Recognizing a charged helical surface on a GTP-binding protein

A surface rich in charged side chains is well solvated, and a binder must compensate for the water it displaces. The site on this GTP-binding protein is such a surface, mostly helical, with glutamates and arginines set among histidines and leucines. A 90-residue minibinder meets it mainly with beta strands. All structures and binding effects here are computed, and none comes from experiment.

Target sequence: MTTIEHHDLHHDFPEMSEQIRSLKMKDRHFARLFDEYHELDREVRKIEEDVEPTSDEHLEQLKMRRVHLKDDLYTMLKQA

Starting binder: GVKVIKITPKTLDLLVGDDFLSLFFIKDDGEFFVNVYFVKNNDGLNYVDKFIGSDSLDELEEKVKKFVKKLNPKFVKLVEKWFKLVKEAQ

Predicted structure:
Amino acid sequence: MTTIEHHDLHHDFPEMSEQIRSLKMKDRHFARLFDEYHELDREVRKIEEDVEPTSDEHLEQLKMRRVHLKDDLYTMLKQA
Amino acid sequence: GVKVIKITPKTLDLLVGDDFLSLFFIKDDGEFFVNVYFVKNNDGLNYVDKFIGSDSLDELEEKVKKFVKKLNPKFVKLVEKWFKLVKEAQ
């Protein structure tokens, strides 16, 4: 139900907002992946809102990638 | 066969059978990167996520082609086509 919402890391991990901001500033690799995650989320939302057509199979793959990228970002946050 | 789902100077999304490849191009401070995302046989528990970088687009292309060839050789030709778009957009 709430998966239609903006998939911002701050919304997913509100207790880690300072760590997210700090890591974005000091780790360029994290910052690049963070931007990729948000661009991917924007693409998924456009498809779900019927702004951009695509196949159900493609949407499923993009959603799966979003989950994996979020997990990677979270792992970096936990290790920082 | 190979199905091109999306091809822009920033993104390449491909299907070959049940294999899914998604490449994402990033330019950052004079360096170039591609994030390679690959799911084999639609098995999301067994995926690849690789970040490849270079300060040369020609070198980056060769590194990315070498890596994706190991995943599925059928990707290589479309990766070459995609890099032409990436290079033209610079």
């Amino acid at each position: 139900m709430t998966t239609i919402e903006h998939h911002d890391l701050h919304h997913d991990f509100p207790e880690m907002s300072e760590q997210i901001r700090s890591l974005k500033m000091k780790d360029r690799h994290f910052a690049r992946l963070f931007d990729e995650y948000h661009e991917l989320d924007r693409e998924v939302r456009k498809i779900e809102e019927d702004v951009e057509p695509t196949s159900d199979e493609h949407l499923e793959q993009l959603k799966m990638r979003r989950v994996h990228l979020k997990d990677d970002l979270y792992t970096m946050l936990k290790q920082a | 066969g190979v199905k091109v789902i999306k091809i822009t100077p920033k993104t390449l999304d491909l299907l070959v059978g049940d294999d899914f490849l998604s490449l994402f191009f990033i330019k950052d401070d004079g360096e170039f990167f591609v994030n390679v995302y690959f799911v084999k046989n639609n098995d999301g528990l067994n995926y690849v996520d690789k970040f490849i970088g270079s300060d040369s687009l020609d070198e980056l292309e060769e590194k990315v082609k070498k890596f994706v060839k190991k995943l599925n050789p059928k990707f290589v030709k479309l990766v070459e086509k995609w890099f032409k778009l990436v290079k033209e957009a610079q």

Each trial makes one substitution in the template, the best design so far.

Trial 1 puts proline in place of Gly44, a binder loop residue whose backbone hydrogen bonds to target His68. The variant is predicted to be about as good a binder as the template, which stays unchanged. Proline keeps the hydrogen bond and rests against target Met64, without evident benefit.

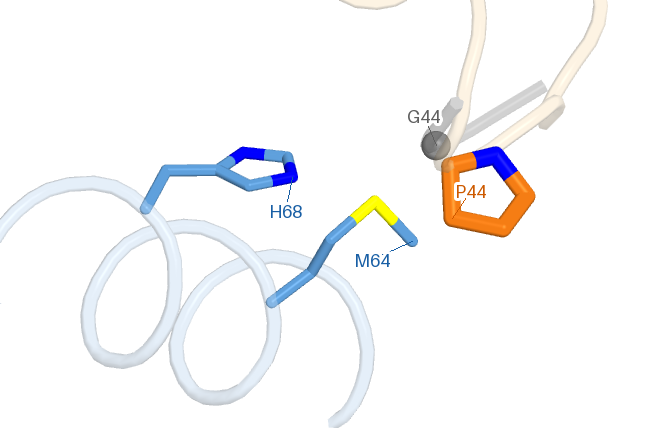
Proline (orange) in place of Gly44 (gray), with target Met64 and His68 (blue). In every panel, a dashed line is a polar contact in that particular model; the description keeps to bonds found in a majority of the models.

Trial 2 puts glycine in place of Asp18, in a binder loop, where it makes no lasting target contact. The predicted effect is stronger binding, and Gly18 enters the template. Glycine makes no lasting contact either, so the contacts do not explain the gain.

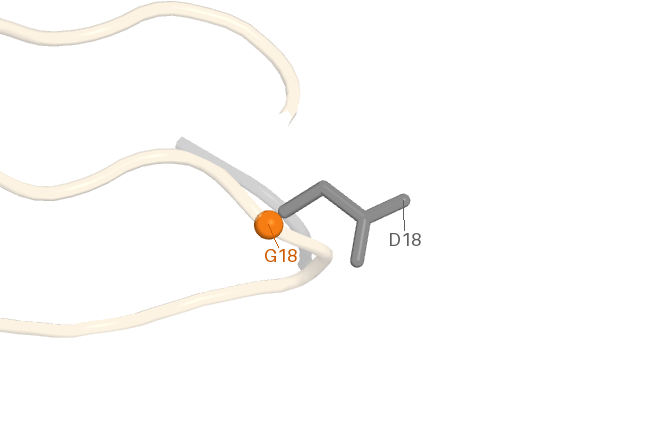
Glycine in place of Asp18, with no target residue near enough to draw.

Trial 3 puts tyrosine in place of Asp13, which lies on the binder's second strand, touching and hydrogen bonding to target His58. Swapped into the template, it impairs predicted binding and is dropped. The variant cannot be placed reliably; the bulky ring may fit poorly where aspartate made a compact polar contact.

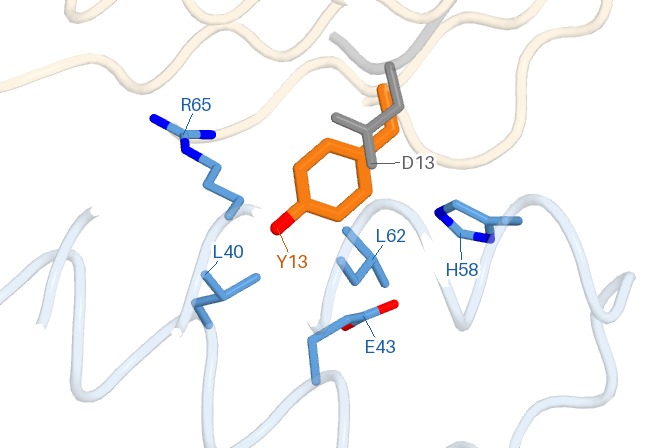
Tyrosine in place of Asp13, with target Glu43, His58 and Leu62.

Trial 4 puts histidine in place of Tyr37, on the binder's fourth strand. The tyrosine lies against target Arg65 and His68 and hydrogen bonds to the latter. The predicted effect on binding is a large reduction, so Tyr37 stays. No dependable binding geometry emerges. The shorter histidine may be unable to supply both the packing and the hydrogen bond.

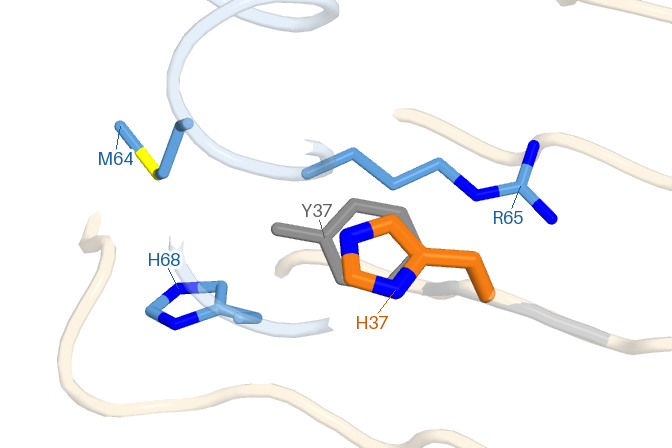
Histidine in place of Tyr37, laid onto the earlier design's pose, with target Met64, Arg65 and His68.

Trial 5 puts serine in place of Phe20, which extends from the binder's third strand onto target His58 and Gln61. The variant is predicted to be a worse binder and is set aside. Its position on the target is uncertain, plausibly because serine cannot cover the surface that the ring did.

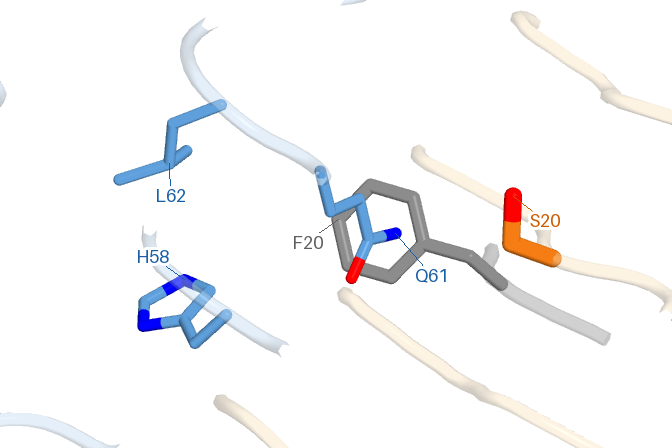
Serine in place of Phe20, with target His58, Gln61 and Leu62.

Trial 6 puts glutamine in place of Phe51, on the binder's fifth strand against target His29, Arg32 and Leu33. Binding is expected to strengthen, and Gln51 is carried forward. Glutamine gives up Leu33 but still touches His29 and Arg32, now hydrogen bonding to both. This patch appears to value a polar partner above hydrophobic cover.

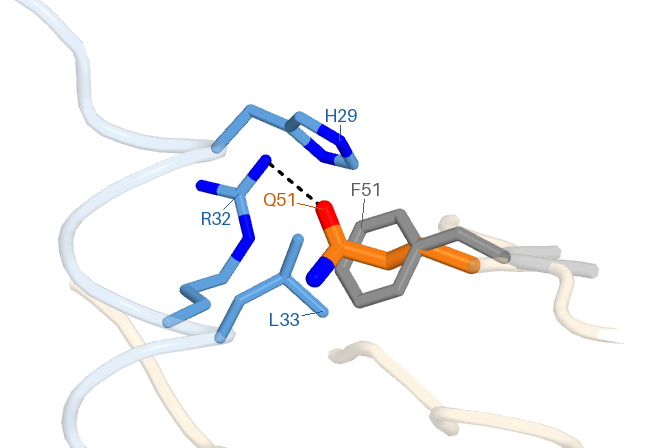
Glutamine in place of Phe51, with target His29, Arg32 and Leu33.

Trial 7 again puts serine in place of Phe20, whose ring still meets target His58 and Gln61. In the template carrying Gln51, the change impairs modelled binding and is not kept. Serine touches Gln61 but loses His58, suggesting that the ring's reach across both matters.

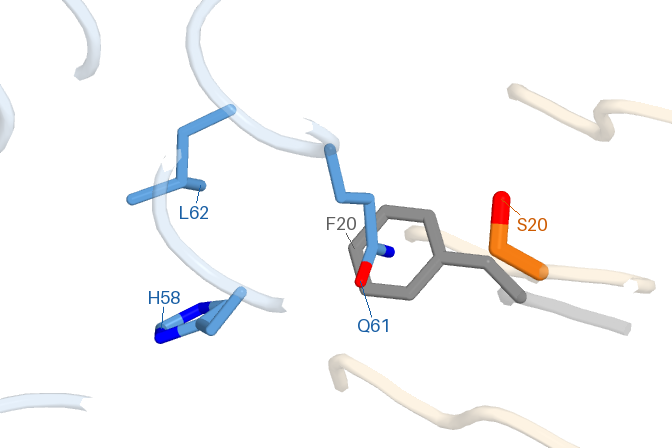
Serine in place of Phe20, shown with target His58, Gln61 and Leu62.

Trial 8 puts arginine in place of Phe33, which sits on the binder's fourth strand against target Arg32. Judged against the template, the computed effect is a large reduction in binding, and Phe33 remains. The complex has no well-defined arrangement. Repulsion between the arginines probably compounds the loss of the ring.

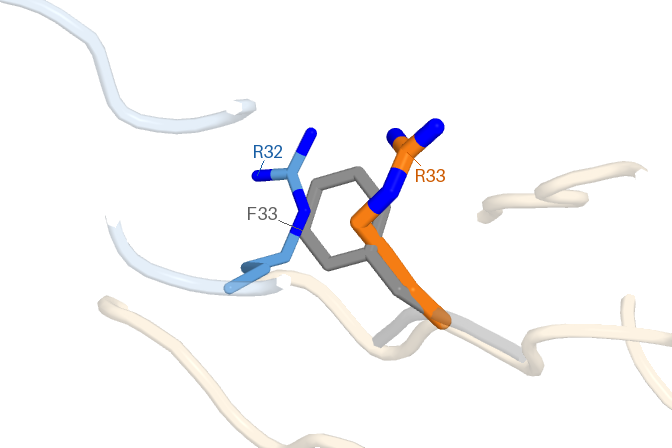
Arginine in place of Phe33, with target Arg32.

Trial 9 puts glutamine in place of Tyr37, the binder's partner for target Arg65 and His68. The variant is predicted to be a far worse binder and is discarded. It has no trustworthy placement. Glutamine can form hydrogen bonds, but that capacity alone seems a poor replacement for a broad, rigid ring.

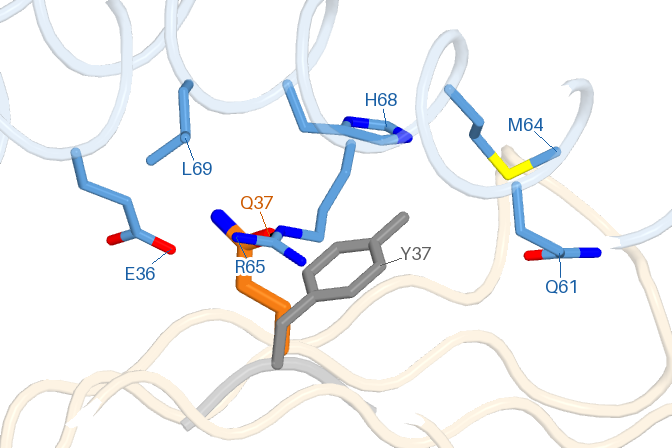
Glutamine in place of Tyr37, with target residues including Met64, Arg65 and His68.

Trial 10 puts arginine in place of Ser22, on the binder's third strand, which has no persistent target contact in this template. The computed effect is stronger binding, and Arg22 joins the template. It forms salt bridges with target Glu36 and Glu43 and leans on target Leu62. Its reach and charge apparently outweigh losses elsewhere: binder Asn35 leaves target Glu36, and binder Gly44 loses its hydrogen bond to target His68.

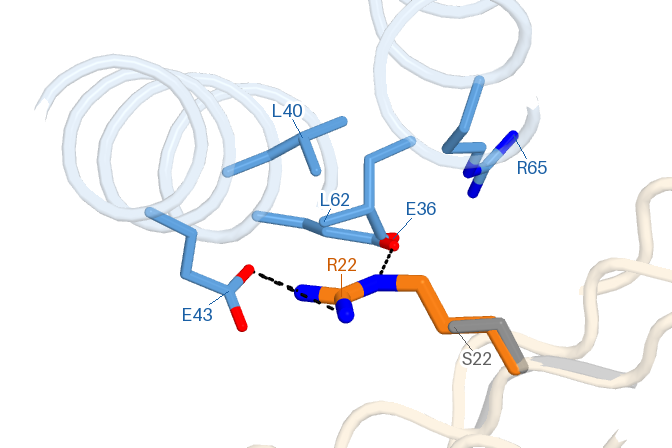
Arginine in place of Ser22, with target Glu36, Glu43 and Leu62.

Trial 11 puts methionine in place of Arg22, which engages target Glu36, Glu43 and Leu62. The swap severely impairs predicted binding, so arginine is retained. No reliable complex results. Methionine is long but uncharged, which suggests that length alone does not satisfy this acidic patch.

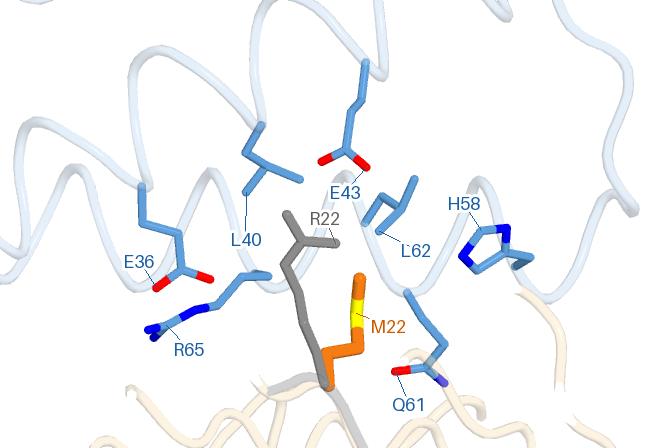
Methionine in place of Arg22, laid onto the earlier design's pose, with target Glu36, Glu43 and Leu62.

Trial 12 puts isoleucine in place of Thr11, on the binder's second strand and without a regular target partner. The computed effect on binding is about neutral, and Thr11 stays. Isoleucine only grazes target Glu43. Binder Lys6 gains a salt bridge to target Glu52 and binder Gly44 regains its hydrogen bond, while binder Arg22 loses target Glu36 and Leu62. These shifts may cancel.

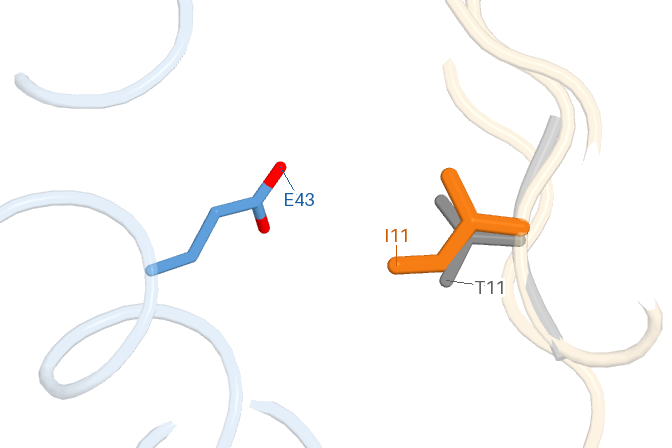
Isoleucine in place of Thr11, with target Glu43.

Trial 13 puts glutamate in place of Phe33, the binder ring against target Arg32. The variant is predicted to bind less well and is not adopted. Glutamate forms a salt bridge with Arg32, and binder Glu31 gains bridges to target Arg28 and Arg32. However, binder Gln51 loses its hold on Arg32, and binder Phe24 leaves target Asp35. Opposite charge seems less harmful here than like charge, yet no substitute for the ring.

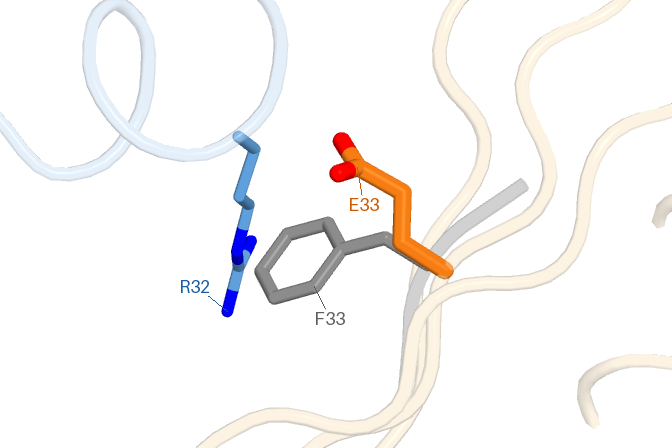
Glutamate in place of Phe33, with target Arg32.

Trial 14 puts histidine in place of Arg22, the binder's link to target Glu36, Glu43 and Leu62. Binding is expected to become much weaker, and the template stands. The variant's placement is unresolved. Histidine, shorter and mostly neutral, probably cannot reproduce the salt bridges.

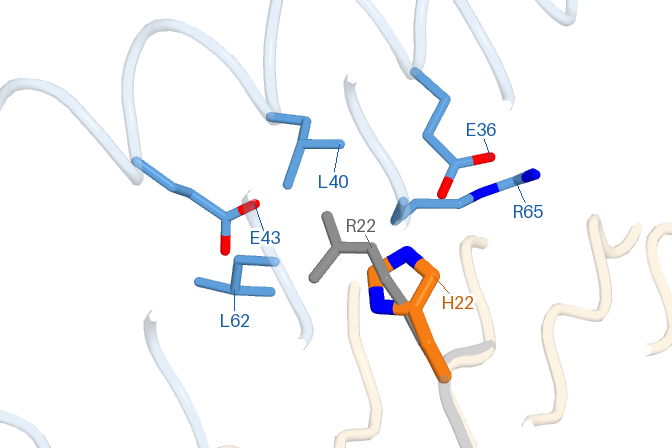
Histidine in place of Arg22, laid onto the earlier design's pose, with target Glu36, Glu43 and Leu62.

Trial 15 puts glutamate in place of Tyr37, whose ring lies along target Arg65 and His68. Swapped into the template, it impairs modelled binding and is dropped. Glutamate touches Arg65, forms a salt bridge with it and hydrogen bonds to His68, while the backbone of binder Gly44 also regains His68. The charge pairing may explain why it costs less than histidine or glutamine, though the packing against His68 is gone.

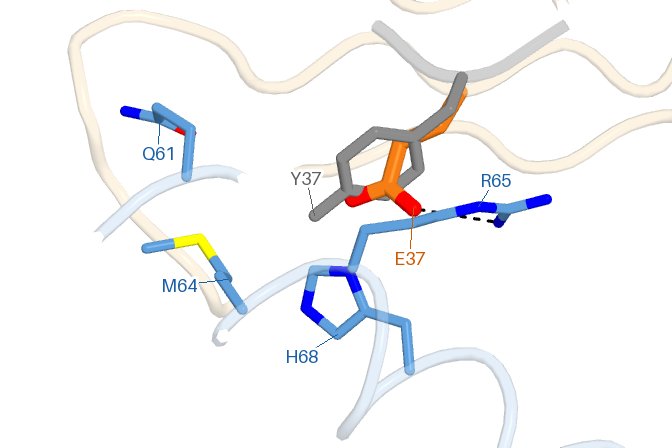
Glutamate in place of Tyr37, with target Arg65 and His68.

Trial 16 puts threonine in place of Phe20, which covers target His58 and Gln61. The predicted effect is a large reduction in binding, so Phe20 is kept. No credible binding geometry is found. Loss of the ring is again the likely cause, although the contacts do not explain why threonine costs more than serine.

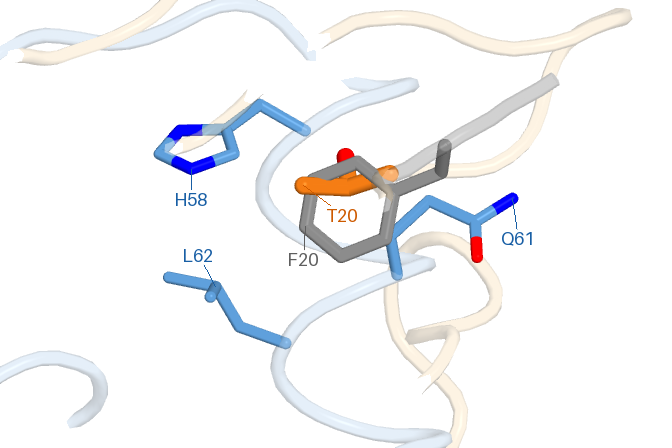
Threonine in place of Phe20, laid onto the earlier design's pose, with target His58, Gln61 and Leu62.

Trial 17 puts glutamate in place of Gln51, which hydrogen bonds to target His29 and Arg32 and rests on the latter. The variant is predicted to be a better binder and becomes the template. Glutamate touches and hydrogen bonds to His29 and forms a salt bridge with Arg32, so complementary charge probably improves an already polar contact. Elsewhere, binder Asn35 and Gly44 recover target Glu36 and His68, respectively, while binder Arg22 loses Glu36 and binder Phe24 loses target Asp35.

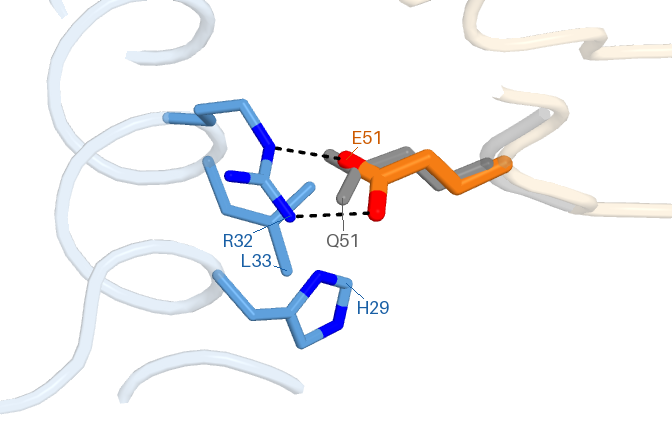
Glutamate in place of Gln51, with target His29, Arg32 and Leu33.

The best design of the series carries Gly18, Arg22 and Glu51. It is predicted to bind far better than the start, and its interface is modelled with confidence.

Final binder: GVKVIKITPKTLDLLVGGDFLRLFFIKDDGEFFVNVYFVKNNDGLNYVDKEIGSDSLDELEEKVKKFVKKLNPKFVKLVEKWFKLVKEAQ

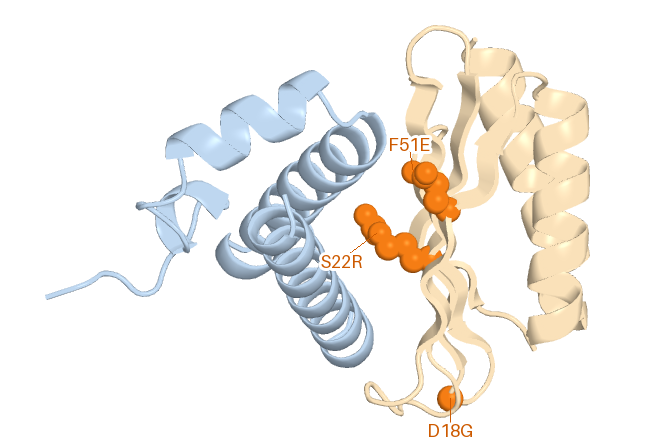
The final complex, with the target pale blue, the binder pale orange and side chains that differ from the start as orange spheres.

The predictions favor a binder that combines aromatic packing with well-placed charge. The preferred rings are binder Phe20 against target His58 and Gln61, binder Phe33 against target Arg32, and binder Tyr37 against target Arg65 and His68. Binder position 22 does best with a long, positive side chain that reaches target Glu43 and Leu62, and position 51 with a polar, preferably acidic one facing target His29 and Arg32. Glycine is favored over aspartate at binder position 18, for reasons the contacts leave open.

The predictions disfavor small polar residues at binder position 20, tyrosine at 13, methionine or histidine at 22, arginine at 33, and histidine or glutamine at 37. They also argue against trading the rings at 33 and 37 for glutamate: even on so charged a surface, a new salt bridge need not repay the packing it replaces.